The chemical problem at this site is to cover oily and aromatic side chains while satisfying the backbone and acidic groups beside them. The target is a winged helix-turn-helix domain-containing protein from Pseudomonas, possibly just one domain of it, and the binder is a nanobody. Every structure and binding verdict here comes from computation, not experiment.

Target sequence: MFGFSYADICLSALTRQVVCNARCVRLKPTGFNMLVFLMENAEQIVSRESLLFNVWGYSFDPGTKILEVQLNYLRKNLVTLQSSIVIQTIRGRGLRLYRSDVR

Starting nanobody: EVQLVESGGGLVQPGGSLRLSCAASGFTISYRYMAWFRQAPGKEREGVSGIRSDGGFTYYADSVKGRFTISSDNAKNTVYLQMNSLRPEDTAVYYCARTRGLLAVYRGDTSGAYWGKGTLVTVSS

Predicted structure:
């Protein structure tokens, strides 16, 4: 069921559940997909363009705040989970997911 | 040229162990998604496990989690699959692959993957 692991997080692609330290949330599909994409690229900067394409399928920037809304949604859930995972905004470059408990 | 060469397959009794190796050449496995798939006779090829060792991200199919361990030795450019507590249903040809991501391993998505020739694992009394 929870076949994916990164840092203090285990995830199920079947149920979109994310578990950390006995705490659990179920993410909406877009948020789950964004989290997994960031985890697949952990410790690397992922550009806004790459996120728009890989999470929403957009080859253009729609000029809306869809990325920012999802980022806030993910950050809130990571706080609820009390996870050591951080999604960092790198000004002018994009987002980077990393594990704060080893820095 | 990308090559993946599997080894370590064989005949083993139920409850036994085997360790598979996948030697990669033509690329470095660092920052790549490496995986094991398996195909039993008459069945679809299925994802078993995947790793991106430099990021600590791993995947295991439910049927093998707790029994199989994927690992890598980046200095030797080699990926391993330690298989413990083997069962007859683990009998299959095991393939090493370089995939586009670990969700692709979960989904059984073979698009754009590079494959080895496979190594046969038989679990039988």
């Amino acid at each position: 069921m929870f076949g994916f692991s990164y840092a203090d997080i285990c995830l199920s692609a079947l149920t979109r559940q994310v578990v950390c330290n006995a705490r659990c949330v179920r993410l909406k599909p877009t948020g789950f997909n964004m989290l997994v994409f960031l985890m697949e690229n952990a410790e690397q900067i992922v550009s806004r363009e790459s996120l728009l394409f890989n999470v929403w399928g957009y080859s253009f920037d729609p000029g809306t705040k869809i990325l920012e809304v999802q980022l806030n949604y993910l950050r809130k859930n990571l706080v609820t989970l009390q996870s050591s995972i951080v999604i960092q905004t790198i000004r002018g470059r994009g987002l980077r997911l990393y594990r704060s408990d080893v820095r | 040229e990308v090559q993946l060469v599997e080894s370590g397959g064989g005949l083993v009794q139920p409850g036994g162990s085997l360790r598979l190796s996948c030697a990669a050449s033509g690329f470095t496995i660092s920052y790549r998604y490496m995986a094991w798939f398996r195909q039993a006779p008459g069945k679809e090829r299925e994802g078993v496990s995947g790793i991106r060792s430099d990021g600590g991200f791993t995947y295991y199919a439910d049927s093998v989690k707790g029994r199989f361990t994927i690992s890598s030795d980046n200095a030797k450019n080699t990926v391993y699959l330690q298989m413990n507590s083997l069962r007859p249903e683990d009998t299959a040809v095991y393939y090493c692959a370089r995939t586009r991501g670990l969700l692709a391993v979960y989904r059984g998505d073979t698009s754009g993957a590079y494959w080895g020739k496979g190594t046969l694992v038989t679990v039988s009394s």

Numbering runs sequentially along each chain, not by an antibody scheme. At the start, binder F57 lies against target F4, S5, Y6, M39 and E40, while binder Y59, L102, L103 and Y106 also meet F4. Binder T58 and Y60 pair backbone to backbone with target S5 and G3, and binder Y33, R52, L102 and L103 hydrogen-bond to target E40. Each step makes one or more swaps in the binder and is compared with the baseline, the best design so far.

Q: Following Y to N at position 31, in CDR1, how does predicted binding compare with the baseline?

A: It is far worse. Binder Y31 only grazes target Q44, yet the variant has no reliable pose. So faint a contact does not explain the loss.

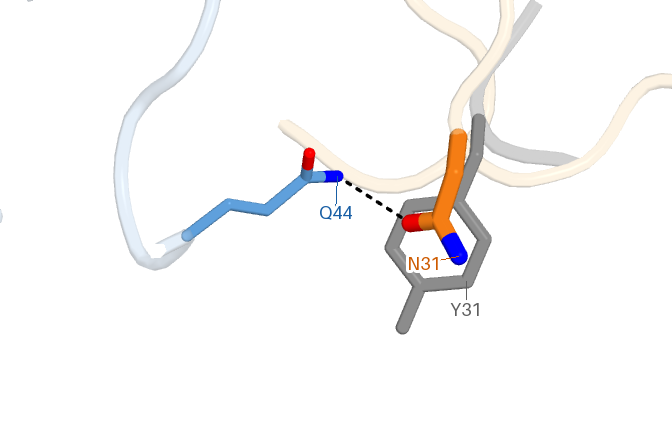
Y to N at position 31 near target Q44, with the old side chain gray, the new one orange and target residues blue. Only one of the repeated predictions is pictured each time, with dashes for its possible hydrogen bonds; only those that persist from model to model count as bonds in the text.

Q: Is F to T at position 57, in CDR2, a predicted upgrade?

A: No, it is a large downgrade. Binder F57 spans target F4, S5, Y6, M39 and E40, and with threonine the model finds no convincing placement. A short, polar side chain probably cannot cover that surface.

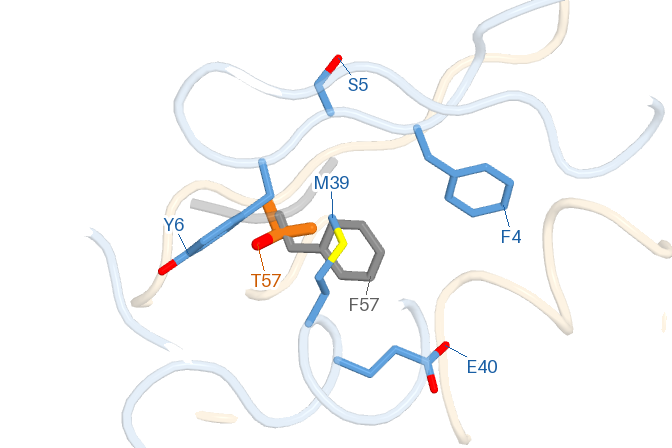
F to T at position 57, laid onto the earlier pose, with target F4, S5, Y6, M39 and E40.

Q: Is complex formation predicted to be favoured or disfavoured by G to L at position 101, in CDR3?

A: Strongly disfavoured. Binder G101 just brushes target E40, and the leucine variant has no dependable pose. Added bulk may crowd the site or disturb the loop through which binder L102 and L103 bond to E40.

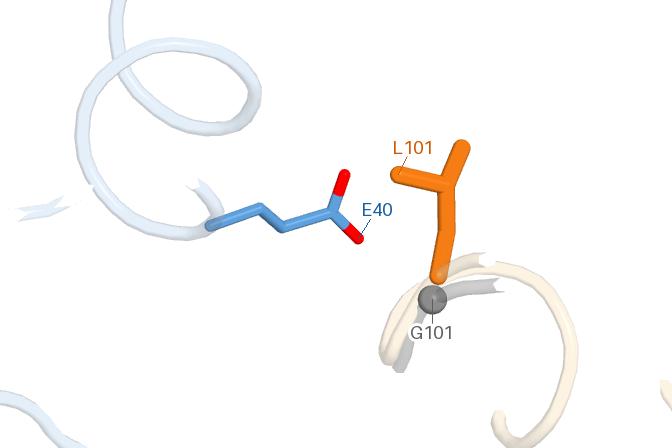
G to L at position 101, laid onto the earlier pose, with target E40.

Q: Does G to M at position 55, in CDR2, make the binder less effective in the model?

A: Yes, much less. Binder G55 has no consistent target contact, and methionine leaves the pose uncertain. No lost contact accounts for this, though a long side chain may fit poorly here.

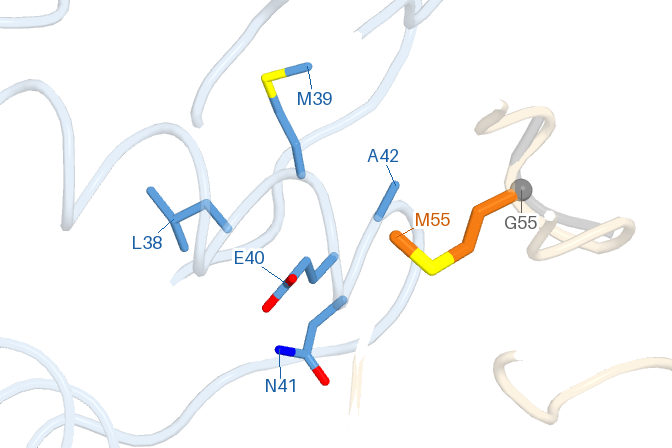
G to M at position 55, laid onto the earlier pose, with target L38 through A42.

Q: With G replacing F at position 57, would you expect a stronger or weaker binder?

A: Much weaker, by prediction. Glycine removes the ring that lies between target F4, Y6 and M39, and no trustworthy pose emerges. As with threonine, the likely problem is lost packing.

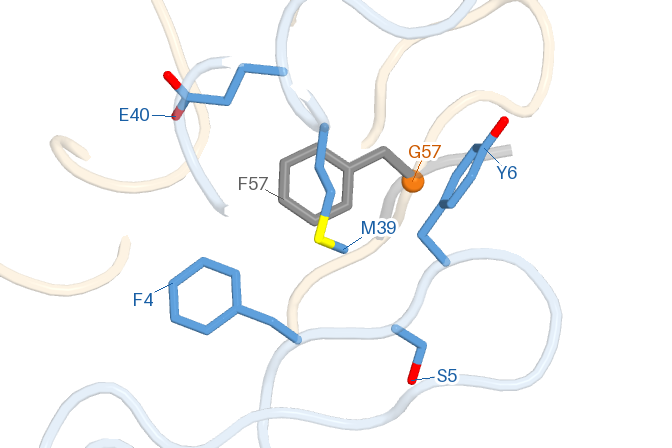
F to G at position 57, laid onto the earlier pose, with target F4, S5, Y6, M39 and E40.

Q: After Y to H at position 59, in CDR2, how does modelled binding compare?

A: It is far worse. Binder Y59 rests on target G3 and F4, whereas the histidine variant cannot be placed with confidence. A smaller, more polar ring may suit this nonpolar spot badly.

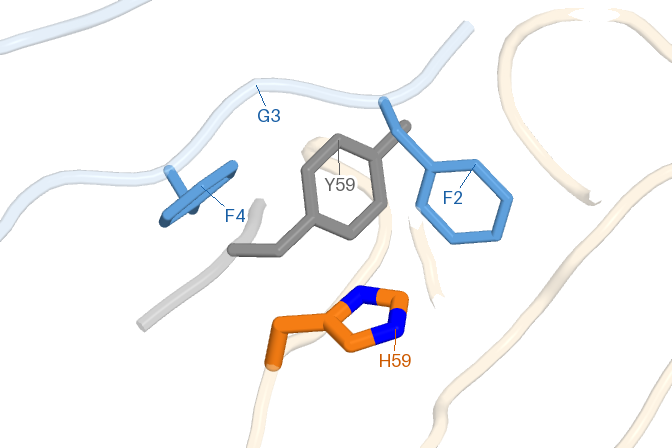
Y to H at position 59, with target F2, G3 and F4.

Q: Together, are Y to N at position 31, D to S at position 54 and L to M at position 103 a predicted upgrade?

A: Yes, and all three enter the baseline. Binder positions 31 and 54 give up faint contacts with target Q44 and E43. In CDR3, M103 keeps leucine's packing against target F4 and V36 and its backbone bond to E40, and also reaches A13.

Flexible methionine may fill this nonpolar patch better, and removing an acid near E43 may ease repulsion, but neither swap is tested alone. The contacts do not explain why N31, so costly by itself, is tolerated here.

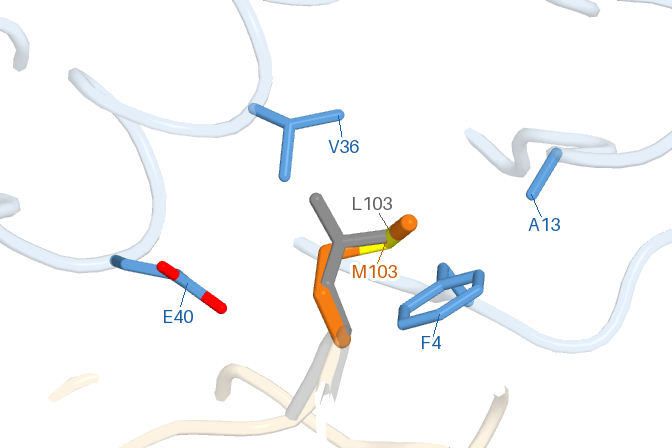
L to M at position 103, with target F4, A13, V36 and E40.

Q: Do G to F at position 55, F to Y at position 57 and Y to L at position 106 favour or disfavour the modelled complex?

A: They strongly disfavour it, and no reliable pose remains. The swaps add bulk where binder G55 skims target Y6, put a hydroxyl on the closely packed ring at 57, and remove the CDR3 ring lying on target F4 and A13. Any of these could be responsible.

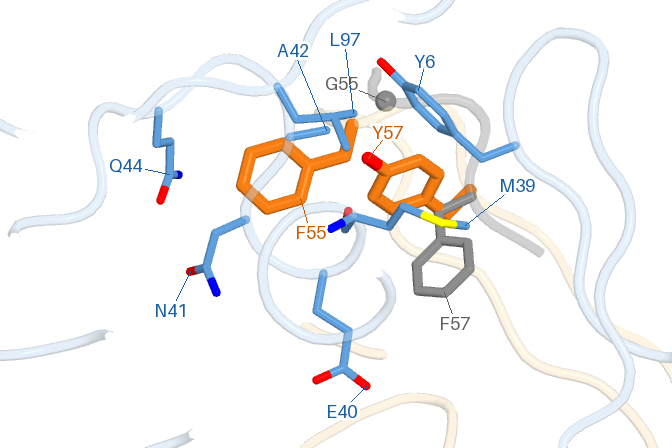
G to F at position 55 and F to Y at position 57, laid onto the earlier pose, with target residues including Y6, M39 and E40.

Q: Is F to L at position 57 predicted to render the binder less effective?

A: Yes, far less. Leucine is hydrophobic, yet the model cannot settle on a pose. The surface across target F4, Y6 and M39 seems to need a broad, flat side chain, and oiliness alone is not enough.

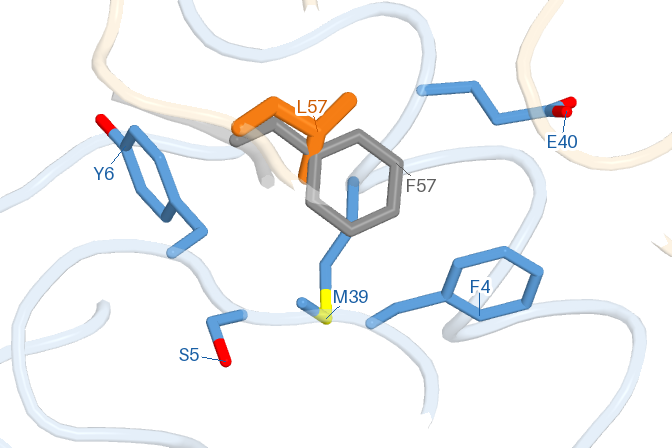
F to L at position 57, with target F4, S5, Y6, M39 and E40.

Q: Would G to F at position 55, G to S at position 56 and Y to D at position 106 give a stronger or weaker predicted binder?

A: Much weaker. The nanobody docks differently, with its F55 against target N33 and V36 and neither S56 nor D106 in steady contact. Replacing the ring on target F4 and A13 with a charge plausibly hurts, but so might losing two CDR2 glycines.

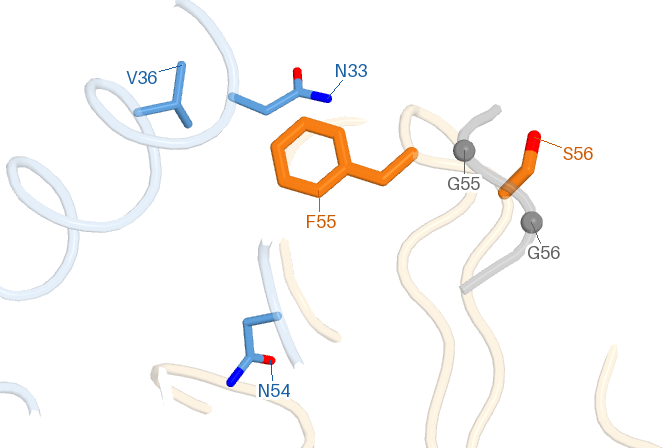
G to F at position 55 and G to S at position 56, with the old binder laid onto the new pose and target N33, V36 and N54.

Q: Following F to W at position 57, how does predicted binding compare with the baseline?

A: It is far better, and W57 is carried forward. Tryptophan keeps phenylalanine's contacts with target F4, S5, Y6, M39 and E40, extends to L11 and hydrogen-bonds to E40. Its larger ring system and NH donor appear to match a nonpolar surface edged by an acid, as threonine, glycine and leucine could not.

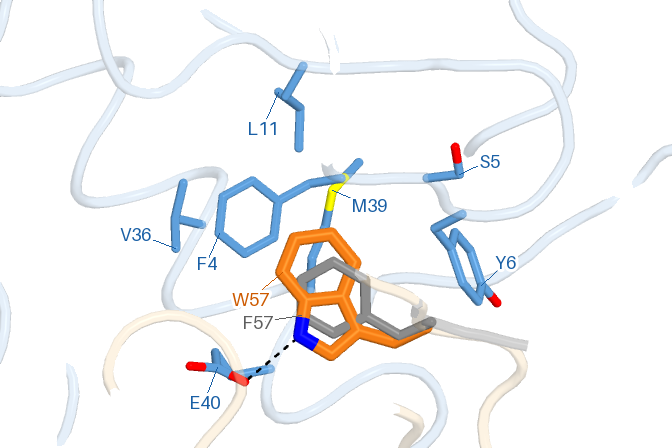
F to W at position 57, with target F4, S5, Y6, L11, V36, M39 and E40.

Q: Is Y to H at position 33, in CDR1, an upgrade in the model?

A: Yes, and H33 joins the baseline. Binder Y33 packs against target E40 and bonds to its backbone. Histidine keeps that bond and trades the packing for a hydrogen bond to the E40 side chain. A compact polar ring seems the better partner for this acid.

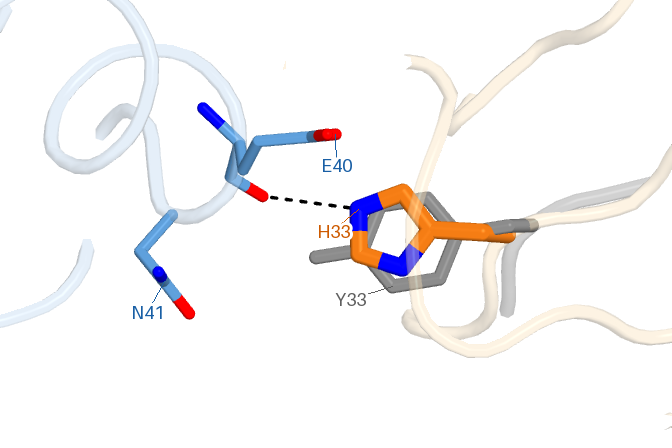
Y to H at position 33, with target E40 and N41.

Q: Is predicted complex formation favoured or disfavoured by Y to F at position 59?

A: Neither; it is about the same, so the baseline keeps Y59. Both rings rest on target G3 and F4. Taken with the histidine result, this suggests that the six-membered ring matters and the hydroxyl adds little.

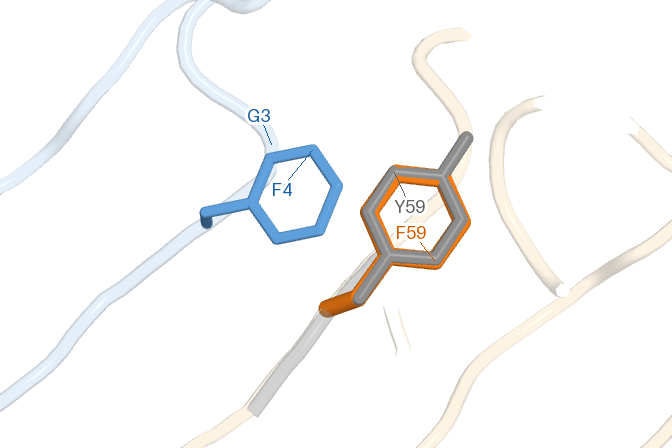
Y to F at position 59, with target G3 and F4.

Q: Do R to Y at position 52, G to S at position 56 and L to M at position 102 make the modelled binder less effective?

A: Yes, much less. In CDR2, Y52 keeps arginine's hydrogen bond to target Q44 but loses the one to the A42 backbone, while S56 gains packing against target Y6. Binder M102 preserves leucine's contacts with target F4 and E40, but binder H33 loses its bond to the E40 side chain. A thinner polar network is a plausible cause, though no single swap can be blamed.

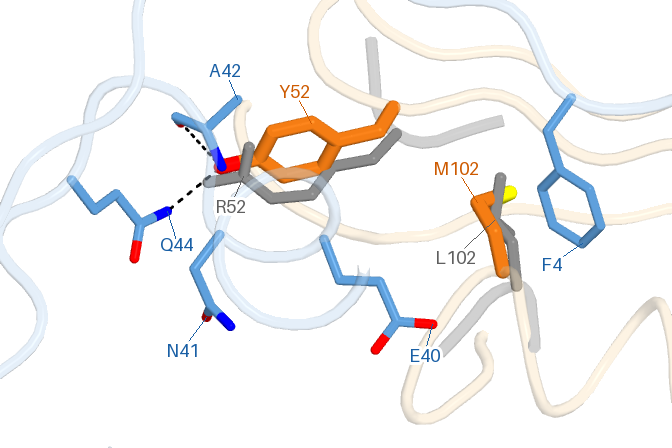
R to Y at position 52 and L to M at position 102, with target F4, E40, N41, A42 and Q44.

Q: With N to F at position 31, Y to W at position 59 and Y to D at position 106, is the predicted binder stronger or weaker?

A: Much weaker, and the pose is different. Binder position 31, which merely grazed target Q44, now lies against G3, F4, L11, S12, A13 and V36. Binder W59 and D106 leave the target F4 patch for F53, which D106 scarcely reaches. The new contacts apparently cannot replace the old arrangement, and the swaps' separate effects are unknown.

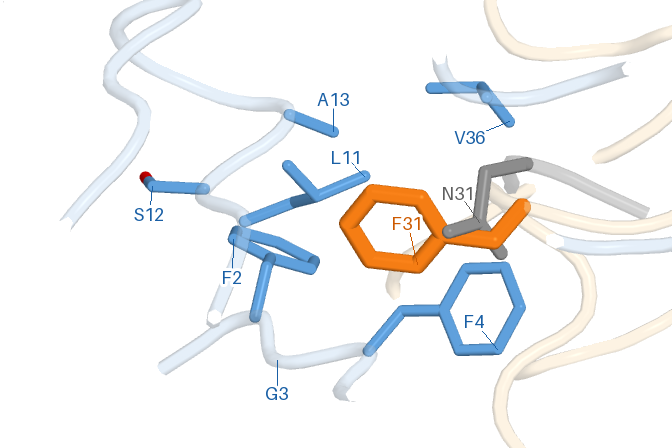
N to F at position 31, with the old binder laid onto the new pose and target residues including F4, L11, A13 and V36.

Q: After G to D at position 55, how does computed binding compare?

A: It is comparable, and the baseline retains G55. Glycine lightly touches target Y6, A42 and E43; aspartate packs against and hydrogen-bonds to Y6, and its backbone bonds to target R99. Meanwhile, binder R52 moves its bond from the backbone of target A42 to that of M39. The position can evidently take a short side chain, but these extra contacts bring no clear gain.

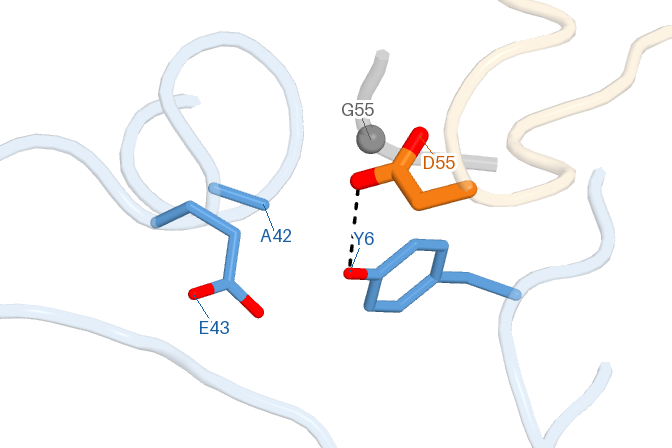
G to D at position 55, with target Y6, A42 and E43.

Q: Is G to R at position 55 a predicted upgrade?

A: No, it is a large downgrade. Arginine forms a salt bridge with target E43 and bonds to the A42 backbone, but the pose shifts. Binder H33 trades its bond to the target E40 side chain for packing, R52 loses target A42, and W57 leaves target S5. Binder Y59 and R100 gain packing on target F2 and N54, apparently too little to compensate. As with methionine, a long side chain seems hard to accommodate here.

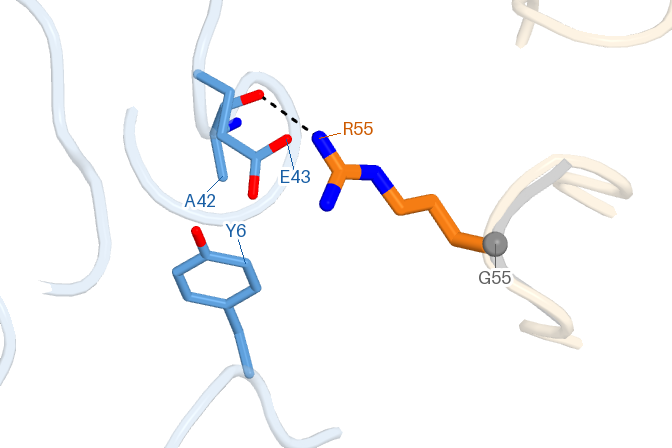
G to R at position 55, with the old binder laid onto the new pose and target Y6, A42 and E43.

The best design overall carries Y to N at position 31, Y to H at position 33, D to S at position 54, F to W at position 57 and L to M at position 103. It is predicted to bind far better than the start, with a confidently modelled interface.

Final nanobody: EVQLVESGGGLVQPGGSLRLSCAASGFTISNRHMAWFRQAPGKEREGVSGIRSSGGWTYYADSVKGRFTISSDNAKNTVYLQMNSLRPEDTAVYYCARTRGLMAVYRGDTSGAYWGKGTLVTVSS

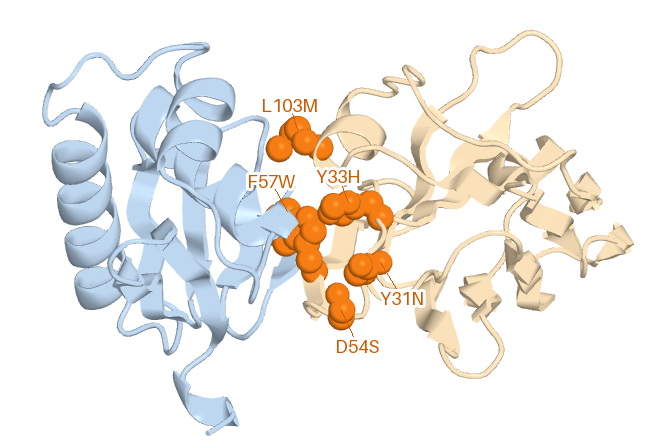
The final complex, with the target pale blue, the binder pale orange and side chains that differ from the start as orange spheres.

For this target, the predictions favour broad nonpolar cover around its F4, combined with hydrogen bonds around its E40. Binder position 57 does best with tryptophan, which serves both needs. Position 59 suits tyrosine or phenylalanine, and the best design completes the cover with L102, M103 and Y106, although swaps there appear only in combinations.

On the polar side, the predictions favour histidine at binder position 33, facing target E40, and support keeping R52, which reaches target A42 and Q44. The best design also retains backbone bonds from binder T58 and Y60 to target S5 and G3, and from binder 102 and 103 to E40, with framework D62 and K65 meeting target M1 and F2.

The predictions argue against small or aliphatic residues at binder position 57, histidine at 59, leucine at 101 and long or bulky side chains at 55. They also counsel caution at 31, where the result depends on accompanying swaps, and against adding a salt bridge at the cost of the existing pose.